The binder covers a patch of ribosomal protein L23.e (RPL23A), a component of the eukaryotic 60S subunit, where largely hydrophobic strands are bordered by loops offering charged side chains and backbone groups for hydrogen bonding.

The target's sequence: MSKAAVGTKFRMTLALPVGAVMNCADNSGAKNLFVIAVHGIGARLNRLPAAAAGDMVVASVKKGKPELLMPAVVVRQRKPWRRRDGVFLYFEDNAGVIVNPKGEMKGSAITGPVAKECADIWPRIASNAGTVV

The starting design, a helical minibinder of 77 residues: SGGVIKMMLEFLKEKLYEKRENLSPKIVGEALMEFFDYLKEEGYPEEYSEMRDEVKENIEENLIVKILVDKFKRELQ

The two are predicted to dock like this:
């Protein structure tokens, strides 16, 4: 985890409000992840309930028959954000992967690139990523 | 989505409103367990009973419960 001052200096532009749908980029069998709630926007913040790449959310997953609640981590966002070097980056889609509460992926592979901001936070996601941008 | 999860969110919103000033993992987790008990009584798949049991097992530290506490503290202001 970054130091408090460093972590607050480089916020990502929020891309996925509550209610947004993102692609499931893992090979768990889920197609879409529906954002229900965003982790880490606790009591102190006047933040909108929205997620960026690297954030954990509670998602609704229609995997098989029952619609389940599962933690998920955003790995790509379409909304451009600025990096410390001044470069703006964006992906062609919004995507996430299903994890357990410990951050371990349900699937074993990730389709498409993973934002560096996500890979820096989530070691298990980084190890399953074919490409980190 | 329009399915079970939408029903869950509406149930929780209604159930938690009276306790909105004092939301805690116990209060939200118990409401969530009550919803899954309702699903069991209505013949919904066993996976929802498994989710109920996961909540009951560690209600104070369950990640989904804790995230929902923060959600409803914000939304039921």
């Amino acid at each position: 985890m970054s130091k408090a001052a460093v972590g607050t200096k480089f916020r990502m532009t929020l891309a996925l409000p509550v209610g947004a749908v993102m692609n499931c980029a893992d090979n768990s069998g889920a197609k879409n992840l529906f954002v229900i709630a965003v982790h880490g926007i606790g009591a102190r913040l006047n933040r909108l309930p929205a997620a960026a790449a690297g954030d954990m959310v509670v998602a609704s997953v229609k995997k098989g028959k029952p619609e389940l609640l599962m933690p998920a981590v955003v790995v790509r966002q379409r909304k451009p954000w600025r990096r410390r070097d001044g470069v703006f980056l964006y992906f062609e889609d919004n995507a996430g992967v299903i994890v357990n509460p410990k951050g371990e992926m349900k699937g074993s592979a990730i389709t498409g690139p993973v934002a560096k901001e996500c890979a820096d936070i989530w070691p298990r996601i980084a190890s399953n990523a074919g490409t980190v941008v | 989505s329009g399915g079970v999860i939408k029903m869950m969110l509406e149930f929780l919103k209604e159930k938690l409103y009276e306790k909105r000033e004092n939301l805690s993992p116990k209060i939200v987790g118990e409401a969530l367990m009550e919803f899954f008990d309702y699903l069991k009584e209505e013949g919904y798949p066993e996976e929802y009973s498994e989710m109920r049991d996961e909540v009951k097992e560690n209600i104070e530290e369950n990640l989904i419960v804790k995230i929902l506490v923060d959600k409803f503290k914000r939304e039921l202001q």

None of these binders has been made or tested, so every structure and binding effect here is a prediction.

At the start, binder helix 4 lies across the strands and reaches the target loop around I41, while helices 1 and 3 meet the loop around L69. Each variant edits the working design, the best one so far.

What does I5T/Y48L/D70I do? Binder I5 rests on target I36, E67 and L69, binder Y48 meets P66 and hydrogen-bonds to the E67 backbone, and binder D70 grazes G42. Predicted binding is weaker, and the starting design stays. The variant has no reliable pose, so contacts cannot show which edit is responsible.

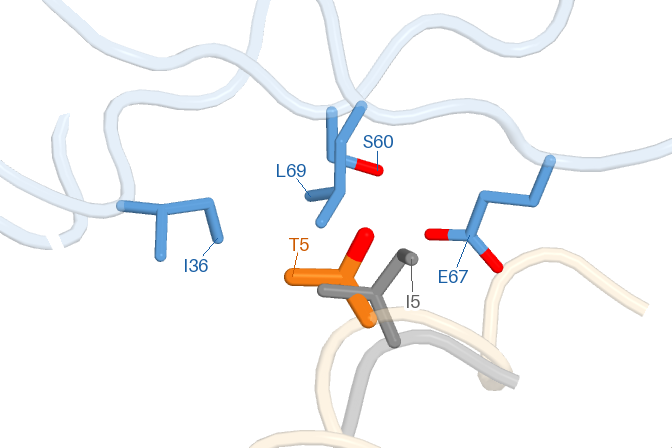
I5T laid onto the earlier pose, with the old side chain gray, the new one orange, and target I36, S60, E67 and L69 blue. The close-ups each come from a single predicted structure, whose polar contacts are dashed; the discussion ignores those that don't recur across predictions.

How does K71R fare on helix 4, where the lysine touches target A37 and hydrogen-bonds to the I36 backbone? Computed binding goes down, and the lysine stays. Arginine keeps the charge, but its broader tip may fit this spot less well, a guess with no dependable pose to support it.

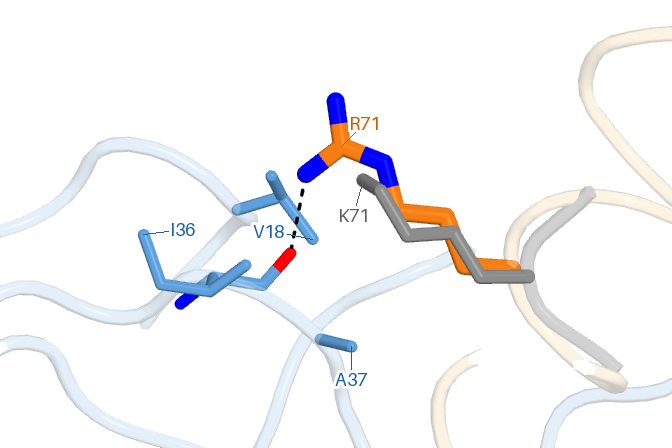
K71R beside target V18, I36 and A37.

What about M51Y, at a helix 3 methionine lying against target L68 and L69? This variant is expected to be a stronger binder and becomes the working design. The tyrosine keeps both leucine contacts, reaches target E67 and hydrogen-bonds to the L68 backbone, while some helix 1 contacts shift. A ring with a polar tip probably suits a loop that offers both greasy side chains and accessible backbone.

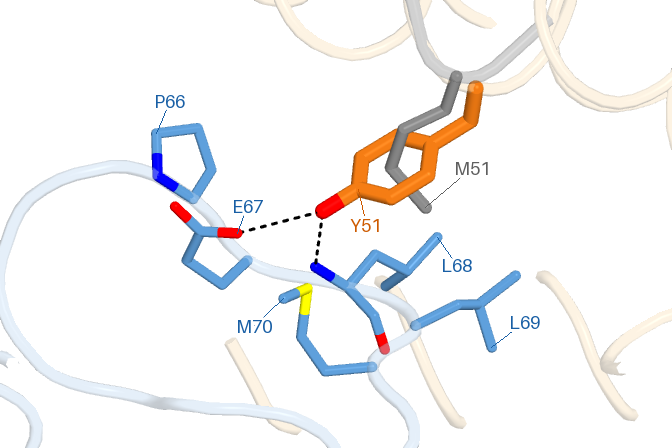
M51Y with target residues P66 through M70.

What happens with I64L, where the binder's isoleucine sits among target V58, L69 and P71? Predicted binding is much weaker, so the edit is dropped. The variant cannot be placed with confidence. Since leucine and isoleucine are the same size, the position of the branch is probably what matters.

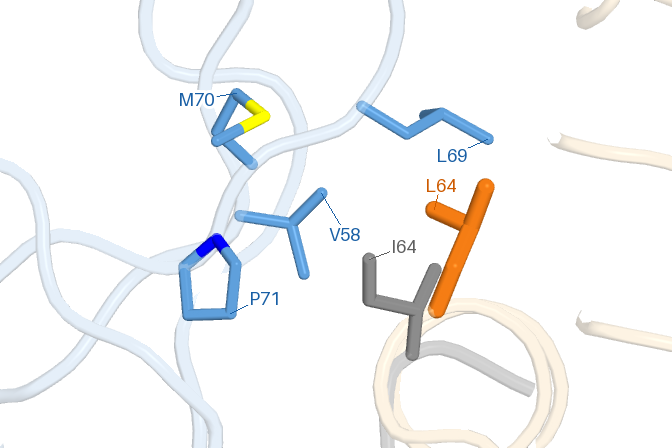
I64L laid onto the earlier pose, near target V58, L69, M70 and P71.

How does Y51Q/K71F/R74K compare? Binder Y51 holds the target's L68 loop, binder K71 bonds to the I36 backbone, and binder R74 bonds to the backbone of R44, L45 and R47. Computed binding falls, and none of the edits is kept. The glutamine makes backbone hydrogen bonds but lacks the ring's packing. The phenylalanine trades a hydrogen bond for contact with target V18, I41 and P49, and the new lysine retains only the bond to L45. Any of these losses could contribute.

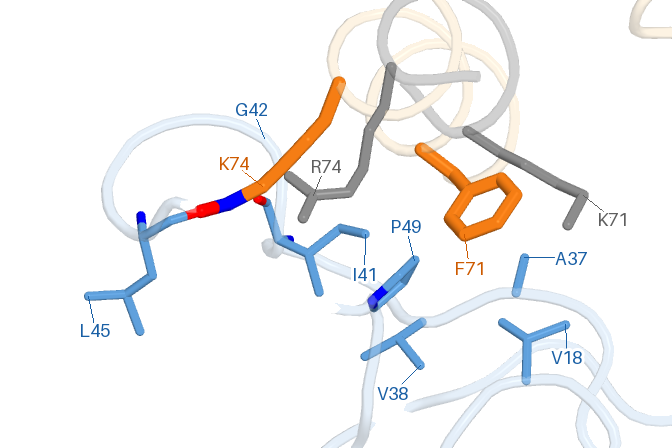
R74K and K71F among target V18, A37, I41, G42, L45 and P49.

What comes of L68F, at a binder leucine on helix 4 with no lasting target contact? Computed binding goes up, and the edit is carried forward. The phenylalanine reaches target I36, A37 and V58, apparently covering hydrophobic strand surface that the smaller leucine leaves open.

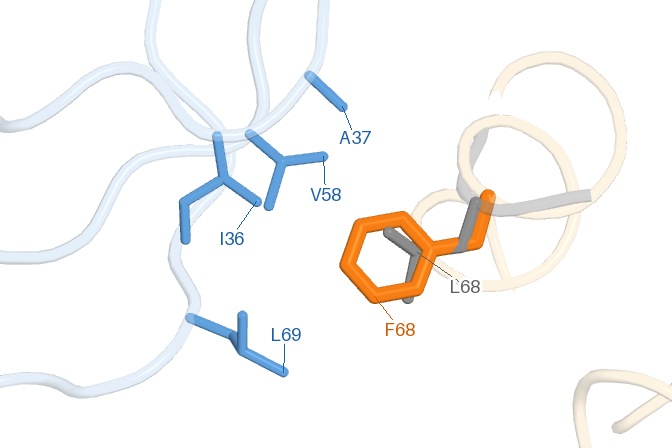
Binder edit L68F with target I36, A37, V58 and L69.

And I5Y, where the binder's isoleucine now touches target I36, S60 and L68? The variant is expected to be a far weaker binder and is set aside. No trustworthy pose emerges, but the ring may be too bulky for the space between helix 1 and the strands.

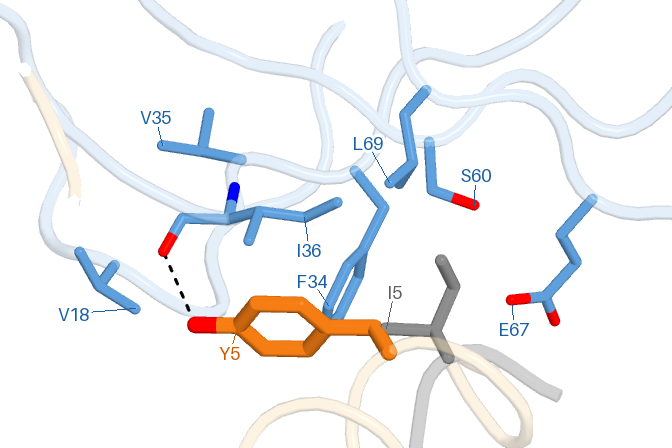
I5Y near target F34, I36, S60, E67 and L69.

What is the effect of V4I/Y51V/R74E? Binder V4 touches target L68, binder Y51 packs and hydrogen-bonds along that same loop, and binder R74 leans on I41. Computed binding drops sharply, leaving the working design unchanged. All three new side chains make little or no contact. Valine is probably too short to replace tyrosine, and glutamate may be unwelcome near target R44 and R47, though these effects cannot be separated.

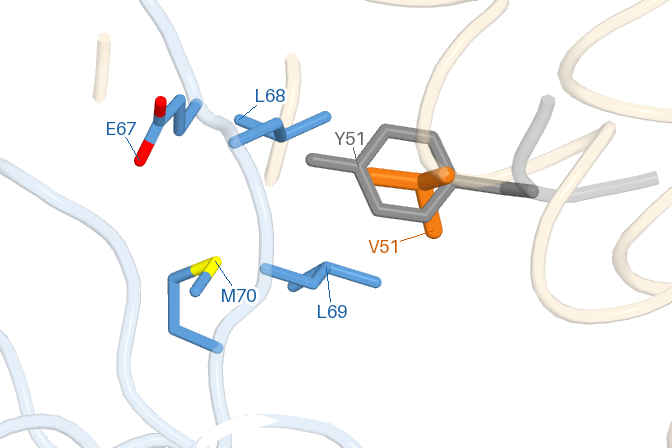
Y51V beside target E67, L68, L69 and M70.

What about E42K/E50K/D70E, at three binder positions that currently have no consistent contact with the target? Predicted binding is much stronger, and all three edits join the working design. Binder K50 forms a salt bridge with target E67, where the old glutamate may have been repelled. Binder E70, one carbon longer than aspartate, hydrogen-bonds to target H39 and the G40 backbone. Binder K42 stays out of contact. The new polar links are a plausible explanation, but no edit is tried alone.

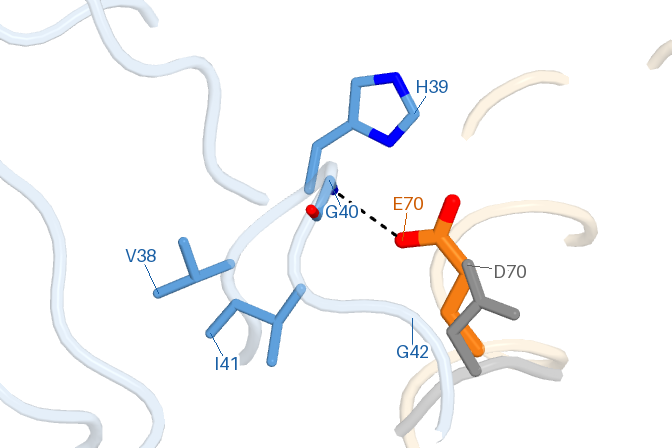
D70E alongside target V38 through G42.

How does F36I/E70D/K71A turn out? Binder F36, on helix 2, rests against target L68 and L69, while binder E70 and K71 supply hydrogen bonds to H39, G40 and I36. Computed binding goes down steeply, and the variant is discarded. None of the smaller replacements keeps a steady contact, and the salt bridge from binder K50 also disappears. The side chains probably fall short of their partners.

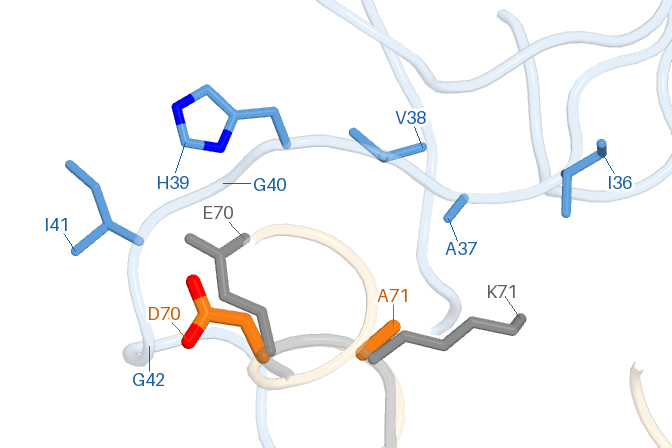
E70D and K71A with target I36 through G42.

What does I5T do alone, replacing the binder isoleucine that touches target I36, S60 and L68? Predicted binding is stronger, and the edit is kept. Threonine nestles against target F34 and I36 and hydrogen-bonds to S60, so a small, partly polar side chain seems to suit this mixed surface. The earlier loss with I5T/Y48L/D70I may therefore reflect the other two edits, or the different design they were made in.

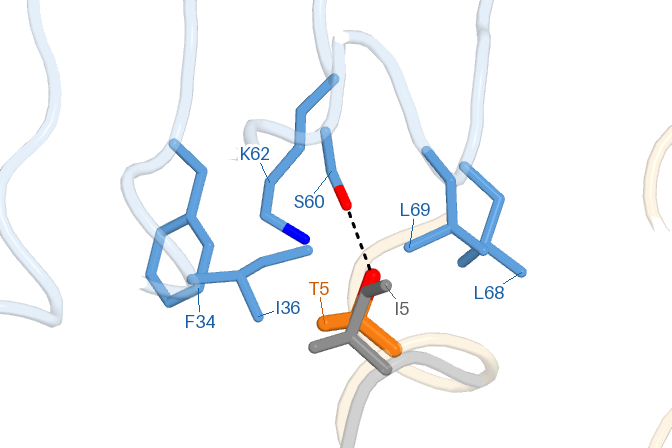
I5T among target F34, I36, S60, K62, L68 and L69.

Where does Y51W/F68W/R74T lead? Binder Y51 grips the target's L68 loop, binder F68 covers the strands, and binder R74 lies along the I41 loop, bonding to the R44 and R47 backbone. This is expected to be a much weaker binder and is not adopted. Its pose is uncertain, so crowding by the tryptophans and loss of the arginine's reach are only possibilities.

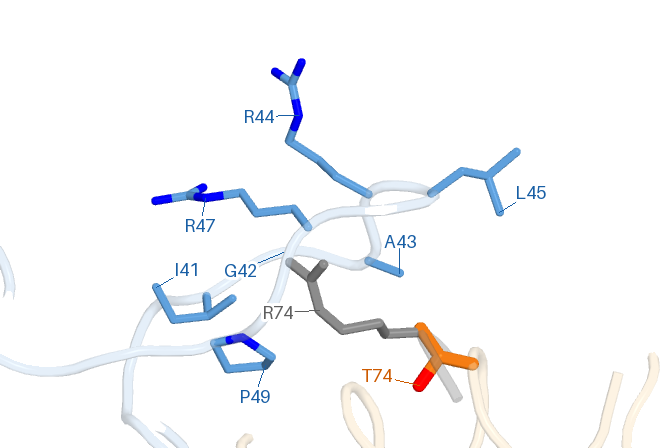
R74T near target I41, A43, R44, L45, R47 and P49.

What follows from T5M/L63I/F68W? Binder T5 bonds to target S60, binder L63 touches M56, P71 and P101, and binder F68 contacts I36, A37, V58 and L69. Predicted binding is far weaker, so the working design stands. Methionine gives up the S60 bond, tryptophan loses V58, and binder K71 lets go of the strand. The isoleucine keeps the old contacts and adds target H39, which makes the two larger replacements the likelier causes.

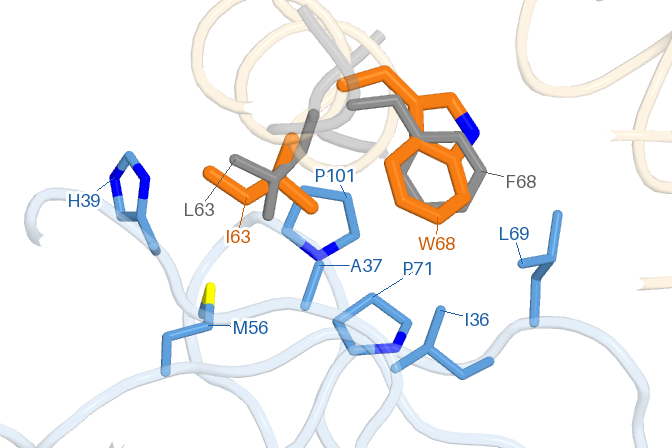
L63I and F68W with target I36, A37, H39, M56, L69, P71 and P101.

How does I64M fare at the binder isoleucine that meets target V58, L69 and P71? Computed binding falls a long way, and isoleucine remains. Methionine touches the same residues plus target M70, while binder L63 loses target P71. Those contacts hardly explain so large a drop. As with I64L, the site seems to prefer isoleucine's stiff shape, branched close to the backbone.

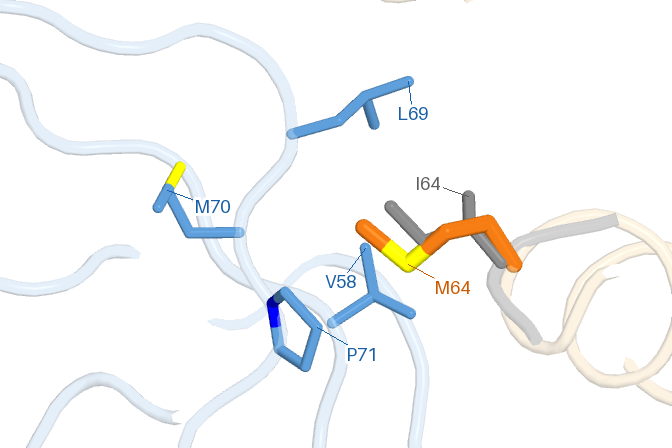
I64M against target V58, L69, M70 and P71.

What about K73V, where the binder's lysine touches target A43? Predicted binding is about the same, and the edit is not taken up. Valine touches A43 too, suggesting that this contact needs neither the lysine's length nor its charge.

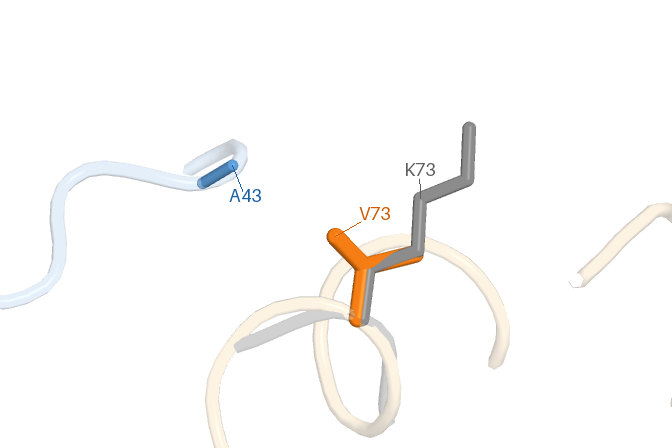
K73V next to target A43.

What does I67T do to a binder position that rests on target H39 and V58? Computed binding goes down, so isoleucine is retained. Threonine keeps both contacts, adds target A37 and hydrogen-bonds to H39, while binder T5 loses target F34. The new bond may not repay the cost of burying a hydroxyl and giving up hydrophobic bulk.

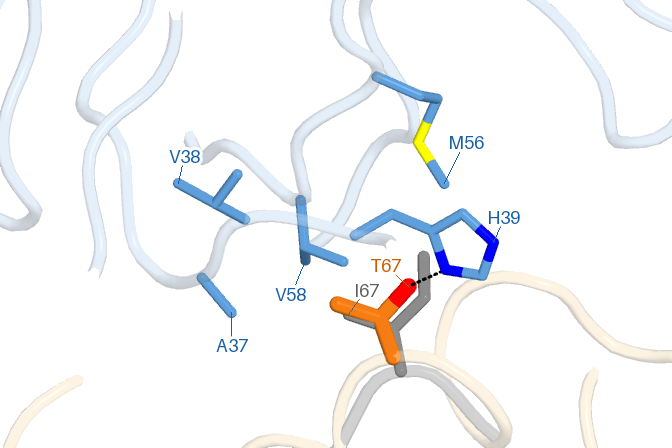
I67T with target A37, V38, H39, M56 and V58.

The best design overall carries I5T/E42K/E50K/M51Y/L68F/D70E. It has a confidently modelled interface, and its predicted binding is much stronger than that of the starting design.

Its sequence: SGGVTKMMLEFLKEKLYEKRENLSPKIVGEALMEFFDYLKEKGYPEEYSKYRDEVKENIEENLIVKIFVEKFKRELQ

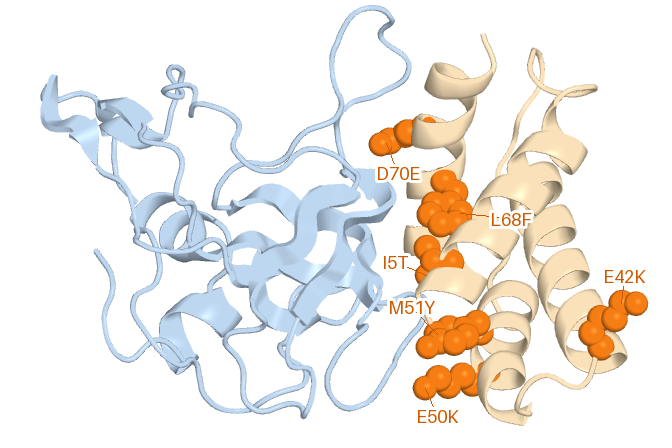
The whole final complex, with the target pale blue, the binder pale orange and the side chains that differ from the start as orange spheres.

Against this target, the predictions favor a closely fitted hydrophobic face on binder helix 4, with L63, I64, I67 and F68 covering the strands around target V58. Binder position 64 prefers isoleucine to leucine or methionine, position 67 prefers it to threonine, and position 68 gains from phenylalanine. Beside that face, the favored binder residues combine packing with a hydrogen bond: tyrosine at 51 for the target's L68 loop, and a small threonine at 5 for target S60.

Around the edge, the predictions favor long, charged side chains. Binder K71 and R74 reach the target's backbone, as does E70, and binder K50 pairs with target E67, although the evidence for positions 50, 70 and 74 comes only from combined edits. The changes to avoid in the binder are tyrosine at 5, arginine at 71 and, less certainly, tryptophan at 51 or 68 and shorter side chains at 36, 51, 70, 71 or 74.